Designing a minibinder for a Carboxydocella DUF6922 protein

The target is a DUF6922 domain-containing protein from Carboxydocella.

Target sequence: MLPVELHQFFWEYDVQTLDQTAHWFQIIERILEYGDLEANRWLYRTYTREQIAEVVRNSRNISRRTAILWQNLLGIPKEEVVCLNTSCQRNDISFLSN

Starting binder sequence: MSRRRRRRRRRARSFFRLLAQALLKVLKNENLFESVIKALGFKSKEEGTEEAKKIYRALEGEDFDNDEELQKFLSIFSAVLRLYLSQQ

All structures and binding outcomes here come from a model's predictions, and none has been measured.

The first candidate makes p.Arg17Lys and p.Gln21Met in helix 1 of the starting binder, our initial baseline. Arg17 grazes target Phe9 and Asp36, while Gln21 rests on target Leu37 and hydrogen-bonds to its backbone. By the model's reckoning, this variant is a weaker binder. The pose shifts, Lys17 finds no steady partner, and Met21 only brushes Leu37. Methionine's side chain cannot donate that hydrogen bond, which may contribute.

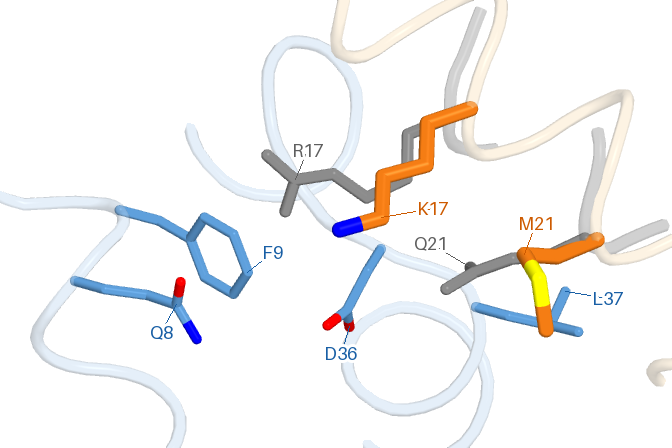
Changes p.Gln21Met and p.Arg17Lys, with old side chains gray, new ones orange, and target residues including Phe9, Asp36 and Leu37 blue. In every panel, a dashed line is a polar contact in that particular model; some don't hold up in repeat predictions, and the text doesn't count them.

Next come p.Arg7His and p.Ser75Thr, at binder positions that skim target Tyr34 and Asn72, respectively. If both are introduced, binding is predicted to weaken. His7 hydrogen-bonds to target Glu12 and Asp92, and Thr75 to Asn72, so the contacts don't explain the loss.

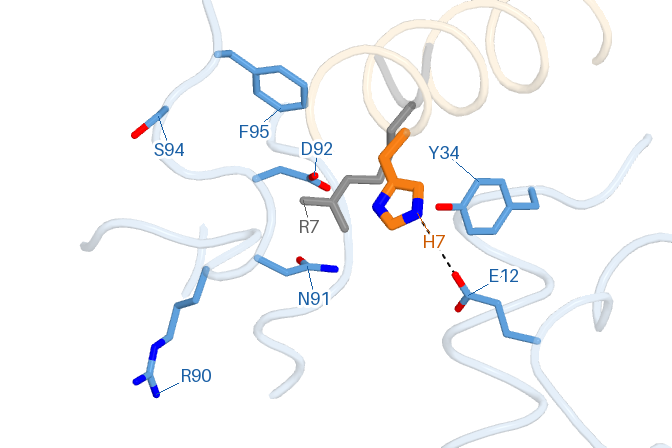
Change p.Arg7His near target Glu12, Tyr34 and Asp92.

The pair p.Arg7Glu and p.Gln21Arg alters the light touch on target Tyr34 and the hold on target Leu37. It seems highly unfavorable to modelled binding. The binder can no longer be placed reliably, so I can't separate the charge reversal from the loss of glutamine.

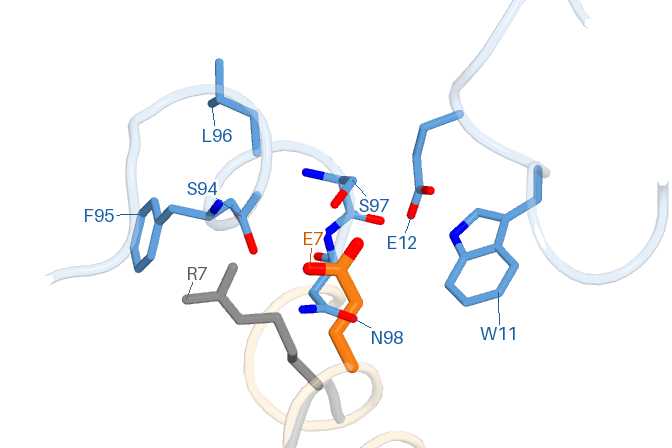
Change p.Arg7Glu, laid onto the baseline pose near target Trp11 and Glu12.

Another candidate combines p.Phe15Asn and p.Gln21Phe. Phe15 lies against target Arg65, Thr66 and Leu69, and Gln21 against target Leu37. With these changes, the model suggests, the binder may well bind far less avidly. No dependable pose emerges. Small, polar asparagine is probably a poor substitute for a ring covering that patch, and phenylalanine cannot supply glutamine's hydrogen bond.

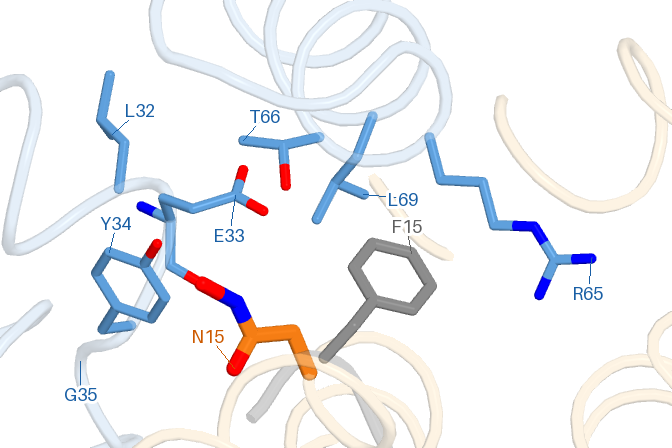
Change p.Phe15Asn beside target Arg65, Thr66 and Leu69.

Now take p.Arg11Ser with p.Ser14Ala. Arg11 forms a salt bridge with target Glu33 and hydrogen-bonds to target Tyr34 and the Asn61 backbone, while Ser14 sits against Tyr34. By the model's reckoning, this variant binds about as well as the baseline, which stays unchanged. Ser11 hydrogen-bonds to target Glu33 and Arg65, perhaps compensating for the arginine, and Ala14 still meets Tyr34.

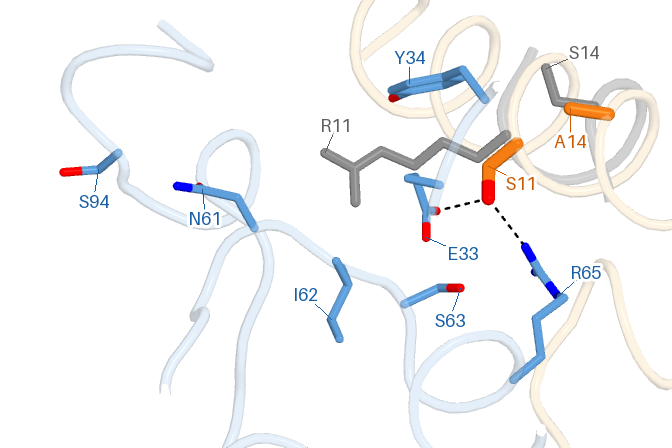
Changes p.Arg11Ser and p.Ser14Ala near target Glu33, Tyr34 and Arg65.

The next candidate pairs p.Arg17Lys, at the faint contact with target Phe9 and Asp36, with p.Ser78Phe in helix 4, where serine nestles against target Leu69, Asn72 and Leu73. If these go in, binding is expected to weaken sharply. Phe78 reaches the same residues, but the binder sits differently and Lys17 has no lasting contact. The ring may be too large for the original fit.

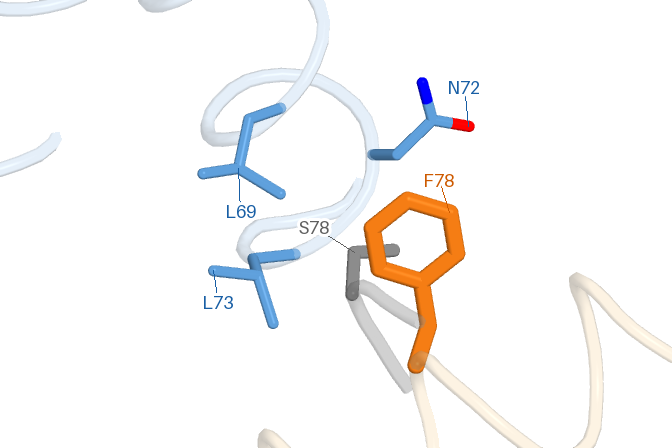
Change p.Ser78Phe against target Leu69, Asn72 and Leu73.

Consider p.Arg7Lys with p.Leu85Ile. Arg7 only grazes target Tyr34, whereas Leu85 sits among target Asn40, Arg41, Tyr44 and Trp70. The pair seems very unfavorable to predicted binding, and the pose becomes uncertain. Isoleucine branches closer to the backbone than leucine, which could suit both the helix and this pocket less well.

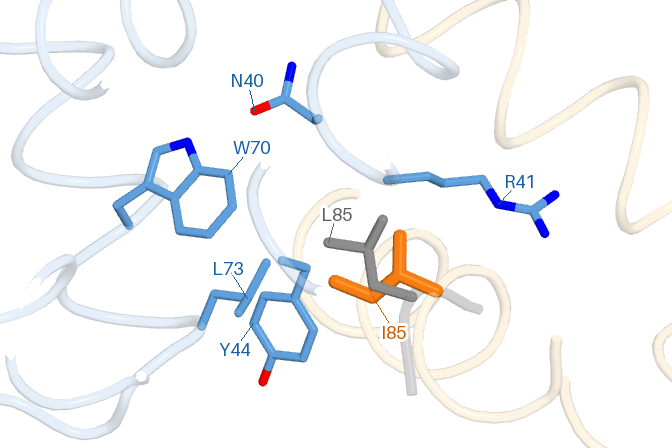
Change p.Leu85Ile among target Asn40, Arg41, Tyr44 and Trp70.

Changes p.Arg7His and p.Arg11Leu replace two arginines near target Tyr34, including the partner of target Glu33. With them, the binder may well bind much less avidly, going by the prediction. Both new side chains lean on target Trp11, and Leu11 also on Tyr34, while binder Arg10 loses Tyr34 and binder Phe15 loses target Thr66. Unlike arginine or serine, leucine offers Glu33 no polar partner, a possible cause.

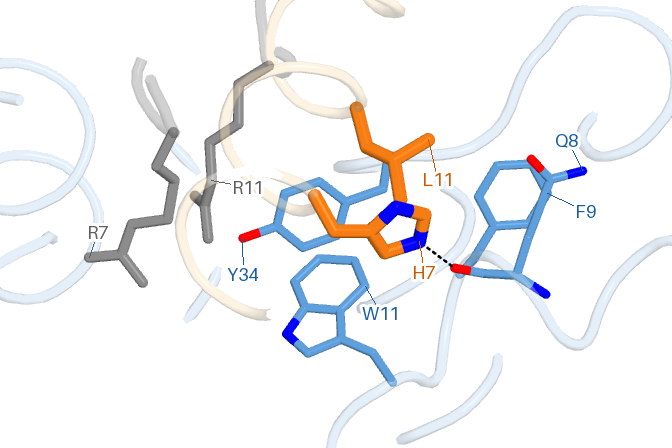
Changes p.Arg11Leu and p.Arg7His near target Trp11 and Tyr34, with the old binder laid onto the new pose.

Then come p.Gln21Lys and p.Arg82Ala, whose original residues contact target Leu37 and Leu73, respectively. The model reckons this a far weaker binder and cannot settle on a placement. Alanine probably covers less of Leu73, and lysine may not reproduce glutamine's bonding geometry.

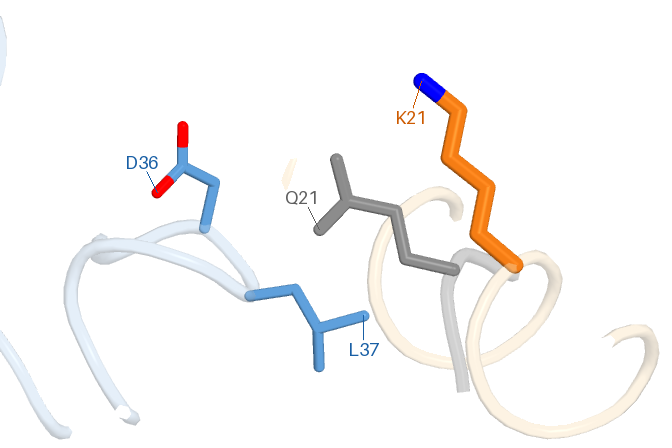
Change p.Gln21Lys beside target Asp36 and Leu37.

In p.Ser14Arg with p.Ser86Gly, the first serine rests on target Tyr34 and the second hardly reaches target Tyr44. If both are replaced, computed binding falls steeply, leaving no trustworthy pose. Arginine may crowd a spot where serine and alanine fit, and glycine may loosen the end of helix 4.

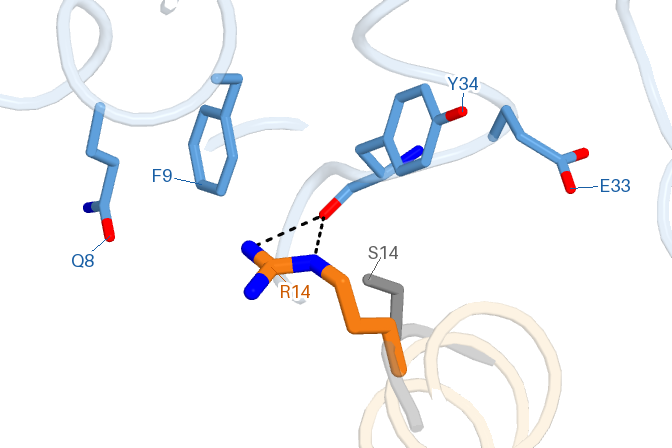
Change p.Ser14Arg near target Glu33 and Tyr34.

Both p.Asp67Glu and p.Leu85Phe fall in helix 4. Asp67 has no steady target partner, and Leu85 occupies the pocket by target Tyr44 and Trp70. The pair seems favorable to predicted binding and becomes the baseline. Glu67 forms a salt bridge with target Arg64, while Phe85 keeps leucine's contacts and adds target Leu73. Binder Leu81 also takes over target Leu69 from binder Ser78. Glutamate's extra reach and a ring among aromatic neighbors could both help.

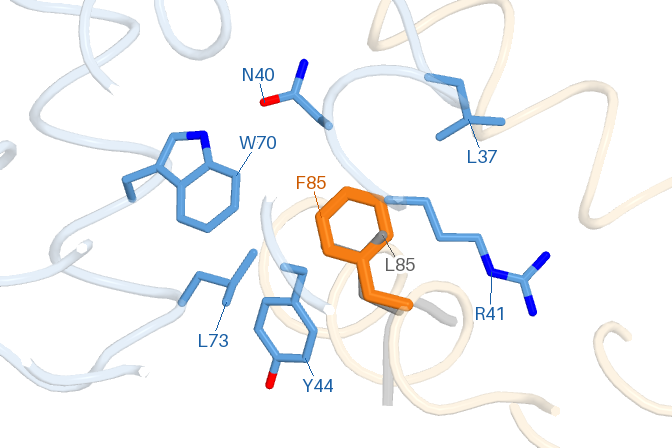
Change p.Leu85Phe among target Tyr44, Trp70 and Leu73.

On that baseline, the next candidate adds p.Arg10Tyr and p.Arg11Lys. Arg10 lies across target Trp11 and Tyr34, and Arg11 pairs with target Glu33. With these changes, the binder is expected to bind far less avidly. Its placement is unclear, but keeping a positive charge at position 11 is apparently not enough here.

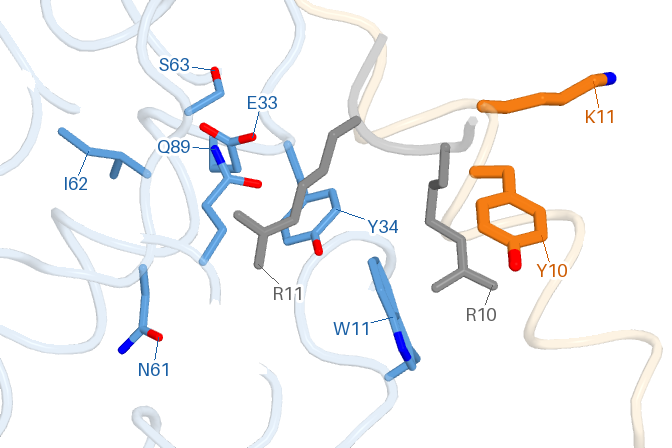
Changes p.Arg11Lys and p.Arg10Tyr, laid onto the baseline pose near target Trp11, Glu33 and Tyr34.

Next are p.Phe16Trp and p.Gln21Asn. Phe16 makes no consistent target contact, while Gln21 bonds to the backbone of target Leu37. By the model's reckoning, the variant is a much weaker binder. Trp16 reaches target Arg65, but Asn21 touches Leu37 without the hydrogen bond, and binder Arg11 loses its bond to target Asn61. Asparagine's side chain may simply be too short.

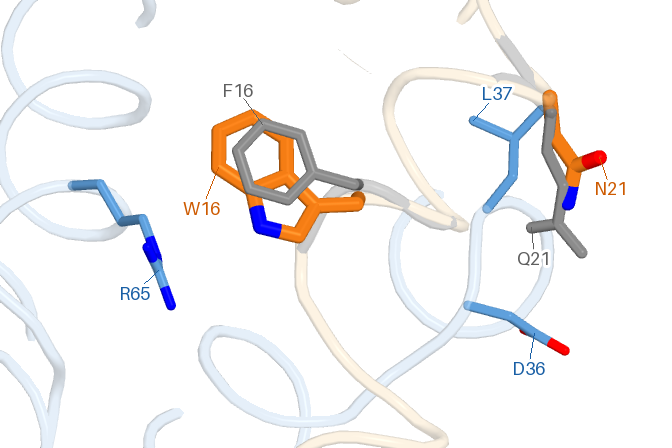
Changes p.Gln21Asn and p.Phe16Trp near target Leu37 and Arg65.

The combination of p.Arg11Asn and p.Glu67Asp replaces the salt-bridge partners of target Glu33 and Arg64. If it is introduced, binding is predicted to weaken greatly. There is no reliable pose to inspect, though returning to aspartate plausibly gives up the Arg64 bridge.

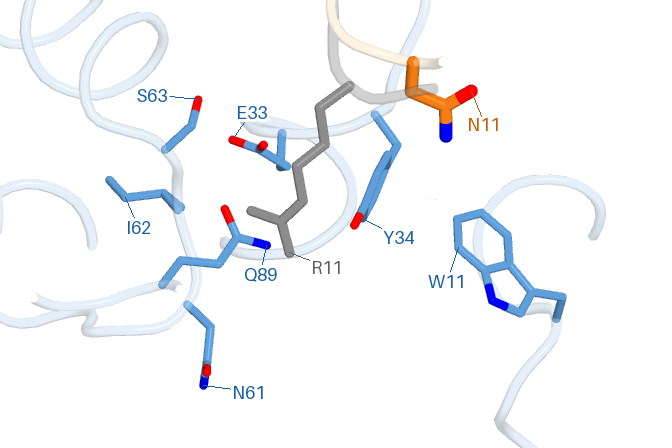
Change p.Arg11Asn near target Glu33, Tyr34 and Asn61.

Another candidate carries p.Gln21Met and p.Tyr84Trp. Both original residues touch target Leu37, and Tyr84 also hydrogen-bonds to target Glu38 and Arg41. This seems strongly unfavorable to modelled binding, with no convincing arrangement of the complex. Losing hydrogen bonds from both helices is one possible explanation.

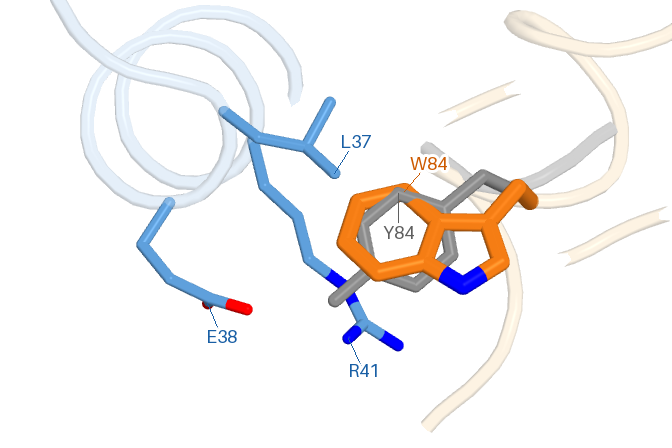
Change p.Tyr84Trp beside target Leu37, Glu38 and Arg41.

Now p.Arg11Ser is paired with p.Leu74Val. Arg11 engages target Glu33, Tyr34 and Asn61, and Leu74 lies on target Arg65 and Ile68. With this pair, the model suggests, the binder may well bind more avidly, and both changes are kept. Ser11 hydrogen-bonds to Glu33, and Val74 meets target Ile68, Leu69 and Asn72. Binder Glu67, Leu70 and Ser78 gain interactions with target Ile68, Arg65 and Asn72, respectively, though some others disappear, including binder Phe85's with target Leu73. The smaller valine may let helix 4 settle differently, but neither change is tested alone.

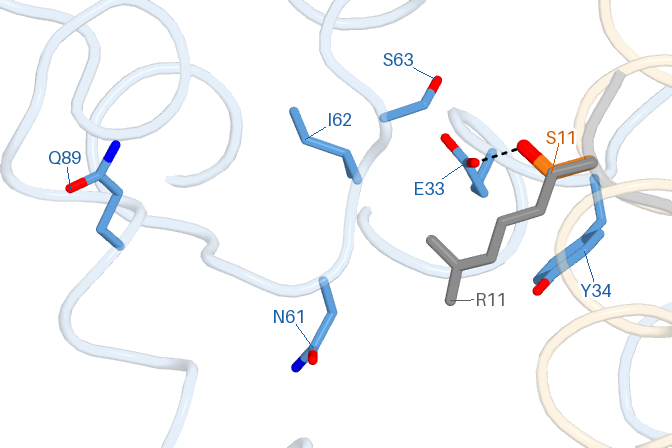
Change p.Arg11Ser near target Glu33, Tyr34 and Asn61.

The best design overall carries p.Arg11Ser, p.Asp67Glu, p.Leu74Val and p.Leu85Phe. It has a confidently modelled interface and is predicted to bind far better than the start.

Final sequence: MSRRRRRRRRSARSFFRLLAQALLKVLKNENLFESVIKALGFKSKEEGTEEAKKIYRALEGEDFDNEEELQKFVSIFSAVLRLYFSQQ

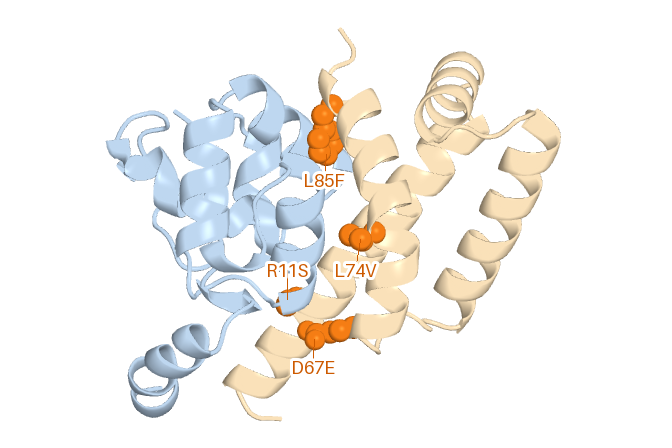
The final complex, with the target pale blue, the binder pale orange and the changed side chains as orange spheres.

For this target, the predictions favor two helices covering its Leu37, Ile68, Leu69 and Leu73, with polar contacts around them. On binder helix 4, that means glutamate at 67 reaching target Arg64, a compact hydrophobic residue at 74, a small one at 78, tyrosine at 84 bonding to target Glu38 and Arg41, and phenylalanine at 85 against target Tyr44 and Trp70. On helix 1, they favor keeping Arg10 and a small residue at 14 against target Tyr34, Phe15 over target Leu69, and Gln21 at the backbone of target Leu37. Position 11 suits serine or arginine, both modelled bonding to target Glu33.

The predictions argue against bulk at binder positions 14 and 78, isoleucine at 85, and leucine, lysine or asparagine at 11, and every candidate replacing Gln21 fares worse. Since all the changes come in pairs, each of these single-position preferences remains an inference.